Scientist: A tryptophan lines the aromatic pocket of our target, a bacterial peptidyl-prolyl cis-trans isomerase, and the binder is a nanobody.

The target sequence is: MTALKLEDTQVGTGPEAITGDTVEVHYIGRLADGKQFDTSCDRGQPFSFRLGAGQVIPGWDSGIVGMKVGGKRRLFIPANLAYGAASPSPDIPANSPLIFDVELLKVTKP

The starting nanobody is: QVQLVESGGGLVQAEGSLRLSCLVSGDVRYIIYMGWYRQAPGKQREFVARITWPNSTYYADSVRGRFTISKDNSKKTLYLQMGSLQPEDTAVYYCRLQARGDYWGQGTQVTVSS

Modelled complex:
Amino acid sequence: MTALKLEDTQVGTGPEAITGDTVEVHYIGRLADGKQFDTSCDRGQPFSFRLGAGQVIPGWDSGIVGMKVGGKRRLFIPANLAYGAASPSPDIPANSPLIFDVELLKVTKP
Amino acid sequence: QVQLVESGGGLVQAEGSLRLSCLVSGDVRYIIYMGWYRQAPGKQREFVARITWPNSTYYADSVRGRFTISKDNSKKTLYLQMGSLQPEDTAVYYCRLQARGDYWGQGTQVTVSS
Repeated sequence: MTALKLEDTQVGTGPEAITGDTVEVHYIGRLADGKQFDTSCDRGQPFSFRLGAGQVIPGWDSGIVGMKVGGKRRLFIPANLAYGAASPSPDIPANSPLIFDVELLKVTKP
Repeated sequence: QVQLVESGGGLVQAEGSLRLSCLVSGDVRYIIYMGWYRQAPGKQREFVARITWPNSTYYADSVRGRFTISKDNSKKTLYLQMGSLQPEDTAVYYCRLQARGDYWGQGTQVTVSS
């Protein structure tokens, strides 16, 4: 995995997320071998952040732009757009590419 | 310029509770994780708890079940809820932020009396 790859598994019909918007998502994060390391679904609470503001990994800031509310997208994120050489936990080795399934739930304009 | 400012430390009796806060000031982008570390006199600094972005948590075995790490992105604040405190938890507690840079706070003293 050498570049950000995006696959829309469902195209939404609602408002489009663009840089500067606040978005709410559900997500499942997996390593390249399929092992899950994180999800918002266990807590029932969406994760909220301002798109393009560097509040999340670079692959999210780039990869979520253009989704529409109700949409689902799989992000294939190379390590340099994720955690890079850092290992944030024992479950996530250094230089790990990541796969996220992201569902866009809400867009709030600035 | 990024600064981390801890607060909430103090003196507490054994079995008591404290909540530590760490306020992030300045512009920091692409946070990989934040965490808490502690250092008792004469010992090396040790890992306590970590929260990664988006929201995974990890704990040292010695604190699992007693401490809870959390964050509030809107307030740019990291928390450590410490319960069932014991004298061996006495230490200076440090907030850490890993992004492109590696940032540490000044520390806050936690003292647990028997």

Colleague: Every structure and outcome here is computed, with no experiment to confirm it. Numbering runs sequentially along each chain and follows no antibody scheme.

Scientist: Give me a verdict on Y30P with Y33W: tighter, looser or the same predicted binding?

Colleague: Looser, so the starting design remains the current lead. In the binder's CDR1 loop, Tyr30 makes a backbone-to-backbone hydrogen bond with target Gly54 and lies against target Ile57 and Pro58, while binder Tyr33 rests on target Pro88. The mutant has no reliable pose. Proline lacks a backbone NH and tryptophan adds bulk, so either could be responsible.

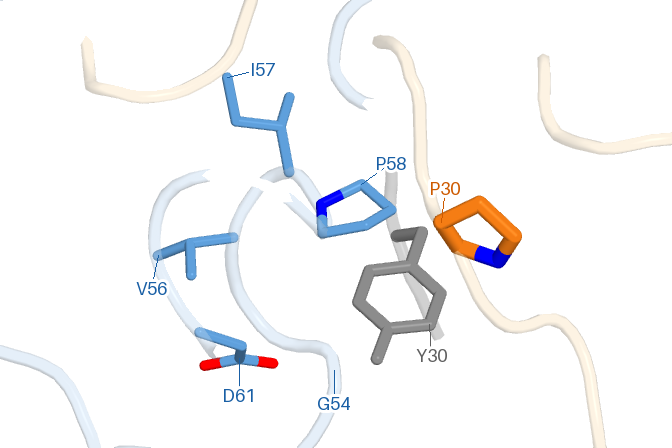
Y30P beside target Gly54, Ile57 and Pro58, with the old side chain gray, the new one orange and target residues blue. In every panel, a dashed line is a polar contact in that particular model; a bond that most other predictions lack is treated as absent in the text.

Scientist: Is modelled binding preserved, improved or reduced after R29F and I32L?

Colleague: Reduced. Binder Arg29 hydrogen-bonds to the backbone of target Ala53, and binder Ile32 nestles among target Tyr83, Ala86 and Pro88. A phenylalanine side chain cannot form that bond, and leucine branches differently, but the mutant's placement is too uncertain to show which matters.

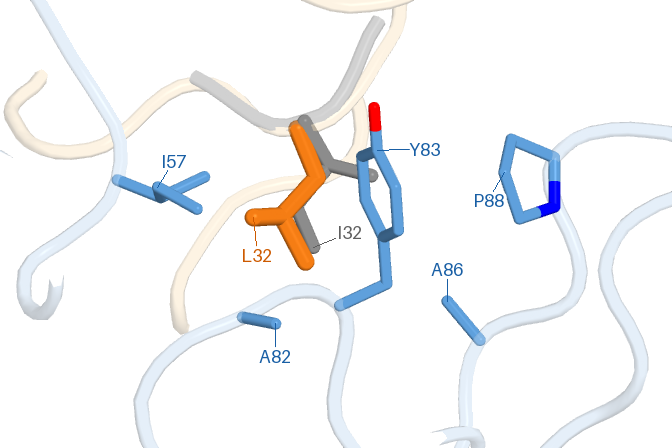
I32L near target Tyr83, Ala86 and Pro88.

Scientist: Are Y30K, I32L and P54W expected to make the binder stick better?

Colleague: No, predicted binding worsens. Binder Pro54, in CDR2, sits in the pocket formed by target Tyr27, Phe47, Trp60 and Phe100. Tryptophan may be too large there, though no dependable complex emerges and both CDR1 mutations also alter contacting residues.

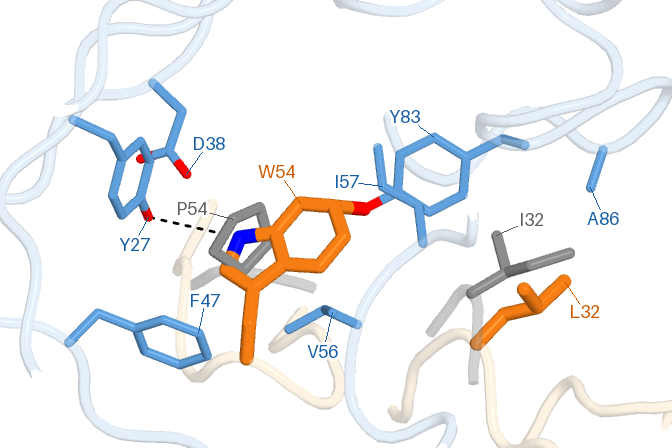
P54W and I32L with target Tyr27, Phe47 and Tyr83.

Scientist: In the model, do I32Y and Y58L tighten or loosen the complex?

Colleague: They loosen it, leaving the pose unresolved. Binder Tyr58 hydrogen-bonds to target Ser89, which a leucine side chain cannot do. A tyrosine at binder position 32 might also crowd target Tyr83.

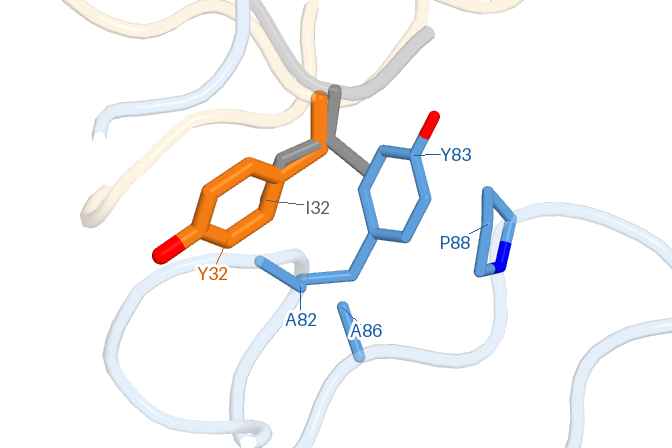
I32Y beside target Tyr83, Ala86 and Pro88.

Scientist: If a mutant with R29S and Y30I were built, would it beat the current lead?

Colleague: Probably not; it is predicted to fall short. Serine may not reach target Ala53, and isoleucine replaces the flat ring lying on target Ile57 and Pro58. With no trustworthy pose, both explanations are guesses.

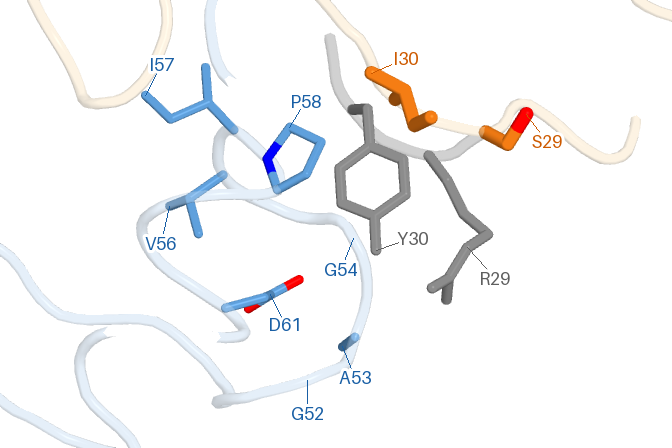
Y30I and R29S near target Ala53, Gly54 and Pro58.

Scientist: How does R50W with N55K stack up against the current lead?

Colleague: Behind it in predicted binding, with no clear docking position. Binder Arg50 hydrogen-bonds to the backbone of target Pro88, and binder Asn55 lies against target Arg43. Tryptophan could forfeit that bond, while lysine would bring a positive charge near another.

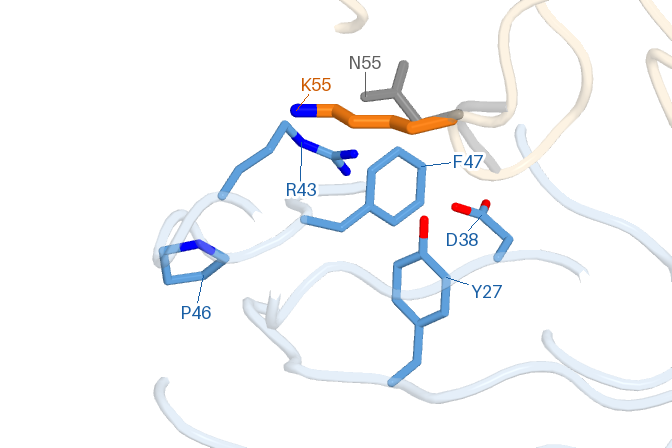
N55K beside target Asp38 and Arg43.

Scientist: What is the verdict on Y30S with Y58N: tighter, looser or the same?

Colleague: Looser, by prediction. The binder gives up one tyrosine lying on target Ile57 and Pro58 and another on target Ser89. Small polar replacements probably cover less surface, although their contacts cannot be assigned.

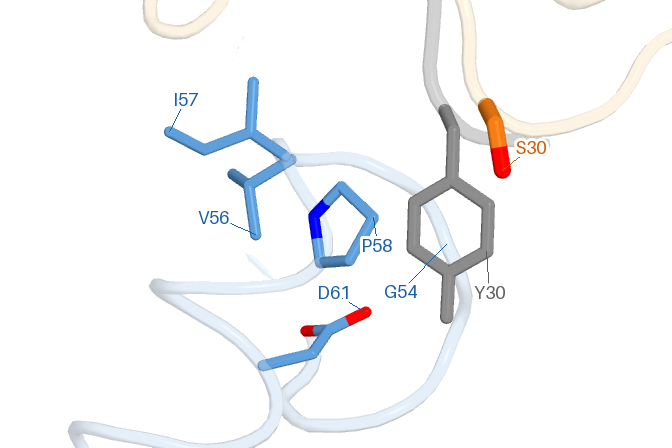
Y30S near target Gly54, Ile57 and Pro58.

Scientist: Following R29T, T52K and S56N, is computed binding preserved, improved or reduced?

Colleague: Reduced, and the pose is uncertain. Binder Thr52 touches target Pro88, and binder Ser56 hydrogen-bonds to target Asp38 and the backbone of target Phe37. Lysine or asparagine may fit poorly there, but their effects cannot be separated from losing binder Arg29.

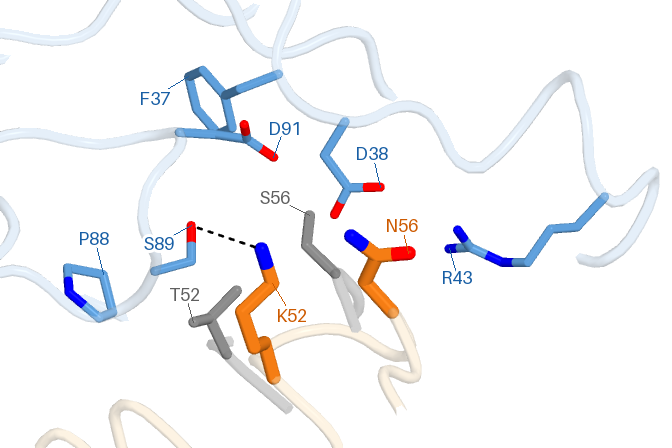
S56N and T52K with target Phe37, Asp38 and Pro88.

Scientist: Do T52L and S56R make the binder stick better in the model?

Colleague: Yes, predicted binding improves, and this becomes the current lead. Binder Leu52 keeps the contact with target Pro88 and also reaches target Tyr83. Binder Arg56 retains the bond to the backbone of target Phe37 and lies along both that residue and target Asp38. The longer side chains plausibly fill spare room. Elsewhere, binder Tyr58 gains a hydrogen bond to target Asp91 and binder Asn55 meets target Phe47, while binder Ile32 leaves target Ala86.

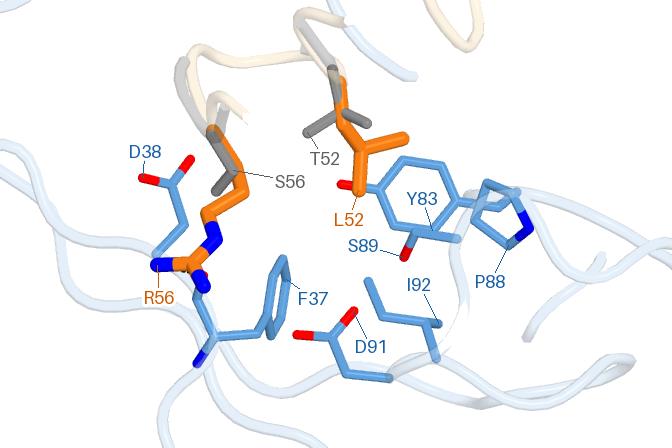
S56R and T52L with target Phe37, Asp38, Tyr83 and Pro88.

Scientist: Do P54L, N55V and Q98M tighten or loosen the modelled complex?

Colleague: They tighten it, and all three carry forward. Binder Leu54 keeps proline's aromatic neighbours, and its backbone now hydrogen-bonds to target Arg43. Binder Val55 only grazes that arginine, giving up asparagine's contacts with target Asp38 and Phe47, and binder position 98 has no stable contact before or after. Binder Trp53 trades hydrogen bonds to target Gln55 and Tyr83 for contact with target Phe47 and Ile57. Better nonpolar filling of the pocket may explain the gain, but no single mutation can take the credit.

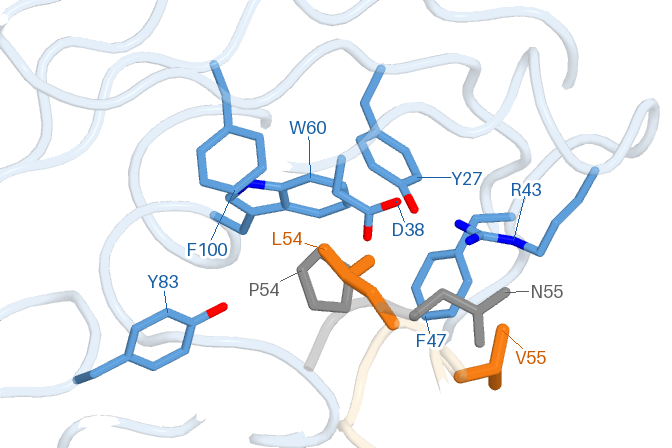
P54L and N55V among target Tyr27, Arg43, Phe47, Trp60 and Phe100.

Scientist: Would a mutant with R29S and L52D be expected to beat the current lead?

Colleague: Most likely, yes, and it takes over. Where leucine touches target Pro88, binder Asp52 instead meets target Tyr83 and hydrogen-bonds to it; a carboxylate is a natural partner for a tyrosine hydroxyl. Binder Ser29 loses arginine's bond to target Ala53 and merely brushes the surface, while binder Tyr30 gains a hydrogen bond to target Asp61. So the arginine appears dispensable, and the earlier setback with R29S may owe more to Y30I.

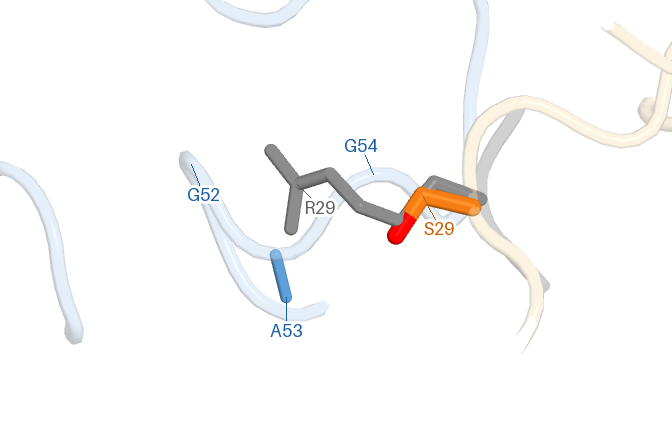
R29S beside target Gly52, Ala53 and Gly54.

Scientist: Where does I32T with Y33F stand against the current lead?

Colleague: Ahead of it in predicted binding, so both are kept. Binder Thr32 touches target Tyr83 just as isoleucine does. Binder Phe33 stays on target Pro88 and adds target Ala86, which binder Met98 in CDR3 now reaches too. A ring without a hydroxyl may suit this nonpolar patch, though threonine could also contribute.

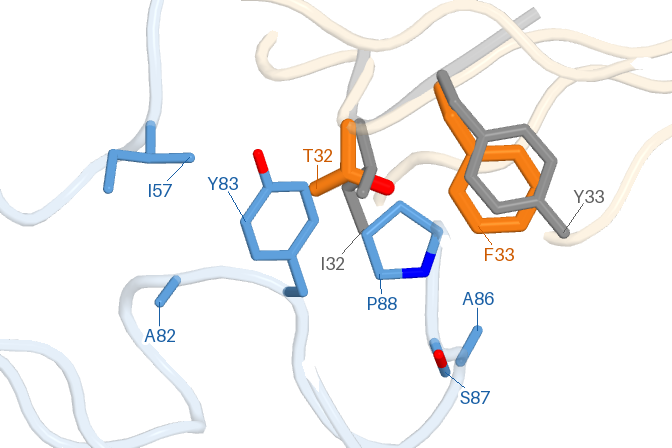
Y33F and I32T with target Tyr83, Ala86 and Pro88.

Scientist: Tighter, looser or the same for F33Y with L54V?

Colleague: Far looser in the prediction, with no credible pose. The hydroxyl returns to the ring that rests on target Ala86 and Pro88. Meanwhile valine, shorter and branched nearer the backbone, may not fit against target Tyr27, Phe47 and Phe100 as binder Leu54 does.

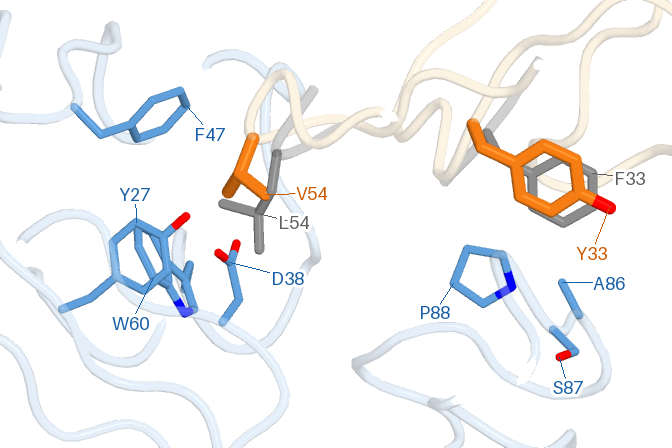
L54V and F33Y with target Tyr27, Phe47, Ala86 and Pro88.

Scientist: Do D52Q and Y58F preserve, improve or reduce predicted binding?

Colleague: They reduce it sharply, and the mutant cannot be placed reliably. Glutamine is longer than binder Asp52 and uncharged, so it could disturb the bond to target Tyr83. Binder Tyr58 now rests on target Ser89 and Pro90, which phenylalanine should also manage. These contacts do not fully explain so large a drop.

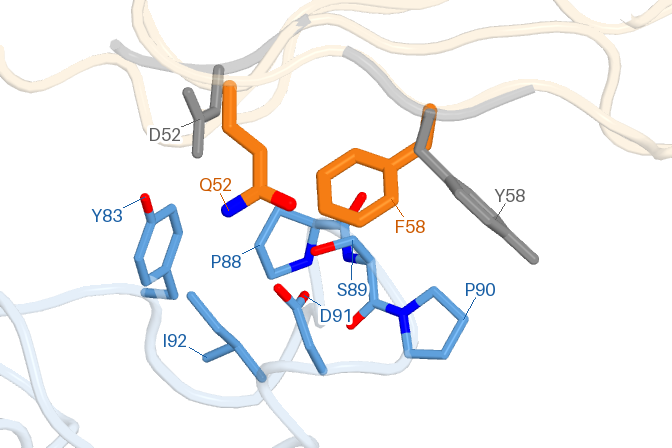
Y58F and D52Q, laid onto the earlier design's pose, near target Tyr83, Ser89 and Pro90.

Scientist: Should Y30T and L54W help the binder stick, according to the model?

Colleague: No, predicted binding is much worse, and no firm pose emerges. Threonine probably cannot span target Ile57, Pro58 and Asp61 as binder Tyr30 does, and tryptophan may overfill the pocket. However, both mutants with tryptophan there also lose binder Tyr30, so crowding remains an inference.

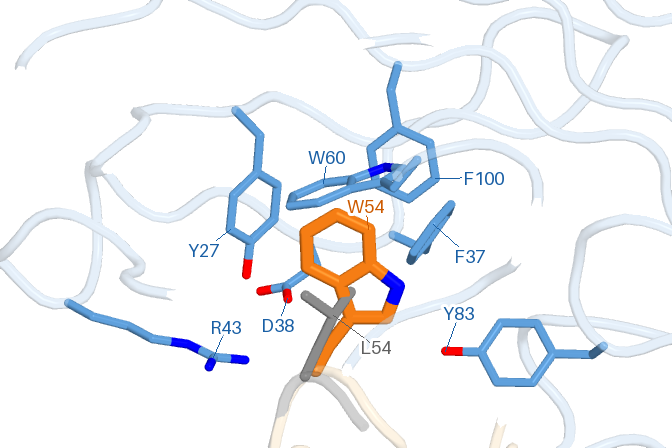
L54W, overlaid on the earlier design's pose, among target Tyr27, Trp60 and Phe100.

Scientist: Does the computed complex tighten or loosen with Y30L and F33L?

Colleague: It loosens greatly and has no well-defined arrangement. Leucine is hydrophobic, but it offers neither binder Tyr30's hydrogen bond to target Asp61 nor binder Phe33's flat face against target Pro88. Both rings lie on prolines, which often pair well with aromatics, so shape may matter too.

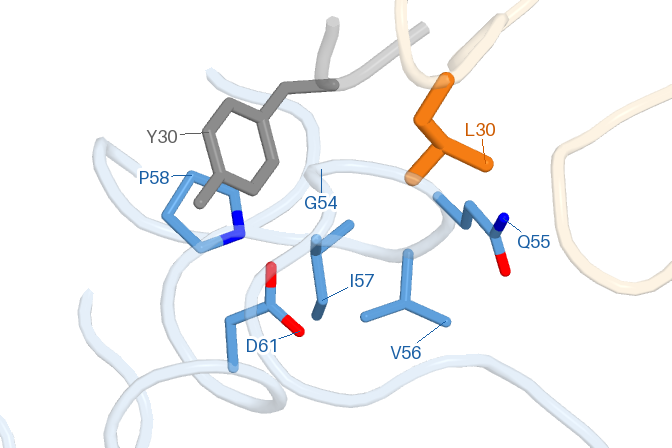
Y30L, placed on the earlier design's pose, beside target Ile57, Pro58 and Asp61.

Scientist: If built, would Y30R with Y58S outdo the current lead?

Colleague: Probably not; it is predicted to fall far short. Binder Arg30 keeps the backbone bond with target Gly54 and the contact with target Pro58, but loses target Ile57 and Asp61. Binder Ser58 makes no lasting contact, leaving target Ser89 and Pro90. Binder Arg56 also ends up near target Arg43, where like charges may repel. The backbone bond alone seems insufficient.

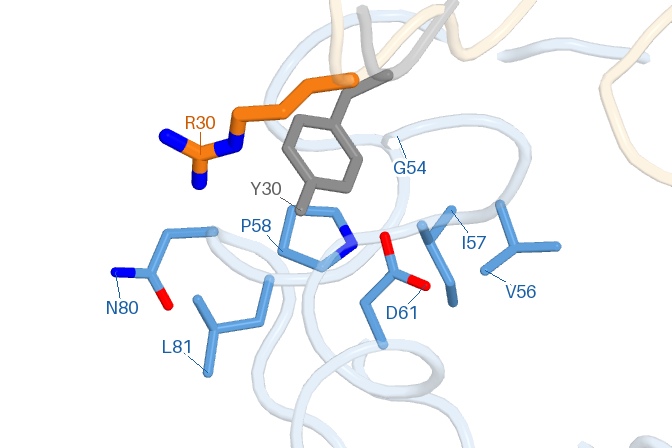
Y30R near target Gly54, Ile57, Pro58 and Asp61.

Scientist: How does W53F with R56M compare with the current lead?

Colleague: Far behind it in modelled binding. Binder Phe53 still touches target Val56, Ile57, Trp60 and Tyr83, but lacks tryptophan's reach to target Phe47 and Phe100 and its hydrogen bond to target Tyr83. Binder Met56 still lies along target Phe37 and Asp38. It loses what arginine supplies in the current lead: a salt bridge with target Asp91, a hydrogen bond to target Ser89 and contact with target Ile92. Either set of losses could be costly.

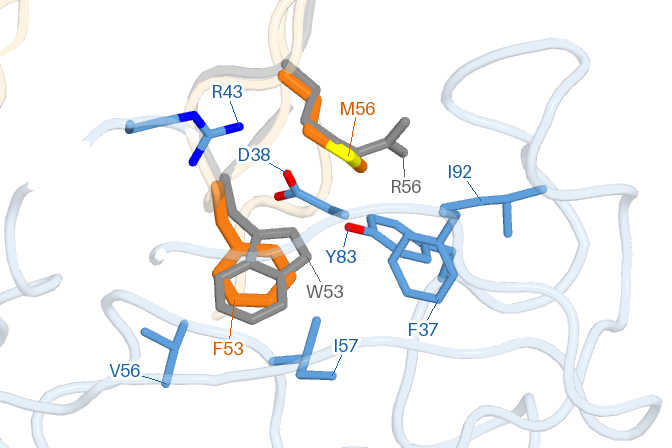
W53F and R56M with target Phe37, Asp38, Val56, Tyr83 and Ile92.

Scientist: Your verdict on S29F with R56E: tighter, looser or the same?

Colleague: Much looser, as computed, and without a convincing pose. Glutamate reverses the charge that pairs with target Asp91 and would also sit near target Asp38, making repulsion plausible. Phenylalanine may additionally be awkward where binder Ser29 meets target Gly54.

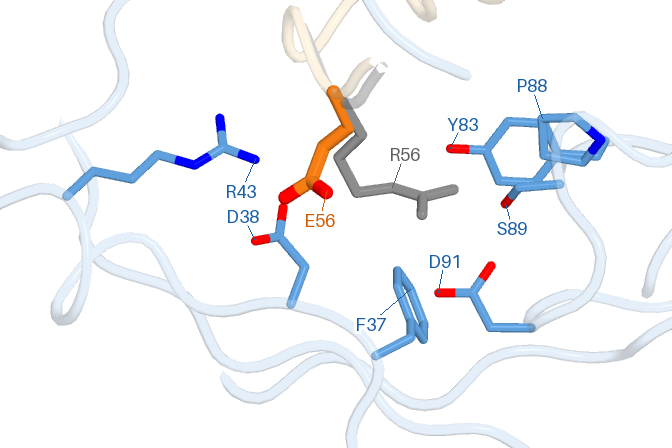
R56E, superimposed on the earlier design's pose, near target Asp38, Ser89 and Asp91.

Scientist: Which design comes out best overall?

Colleague: The one carrying R29S, I32T, Y33F, T52D, P54L, N55V, S56R and Q98M. It is predicted to bind far better than the start, with a confidently modelled interface.

Its sequence is: QVQLVESGGGLVQAEGSLRLSCLVSGDVSYITFMGWYRQAPGKQREFVARIDWLVRTYYADSVRGRFTISKDNSKKTLYLQMGSLQPEDTAVYYCRLMARGDYWGQGTQVTVSS

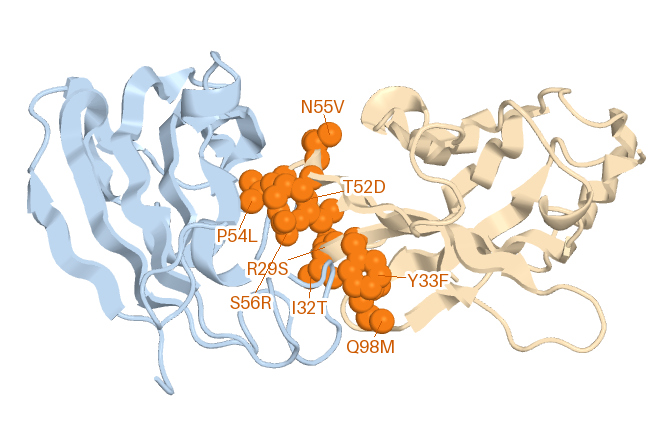
The whole final complex, with the target pale blue, the binder pale orange and side chains that differ from the start as orange spheres.

Scientist: So what does this target want from a binder?

Colleague: The mutations come in groups, so individual preferences are inferred. The predictions favor filling the aromatic pocket around target Phe47, Trp60 and Phe100 with a large ring at binder position 53 and a medium aliphatic side chain at 54, here tryptophan and leucine. Around it, they favor matched polar partners: binder Asp52 with target Tyr83, and binder Arg56 with target Asp91. They also favor aromatic rings against the target's prolines, with binder Tyr30, Phe33 and Tyr58 on target Pro58, Pro88 and Pro90 respectively, and binder Tyr30 bonding to target Asp61 as well. Small residues suffice at binder positions 29 and 32. On the binder, the predictions argue against removing those rings, putting tryptophan or valine at 54, lengthening Asp52 to glutamine, or making position 56 neutral or acidic.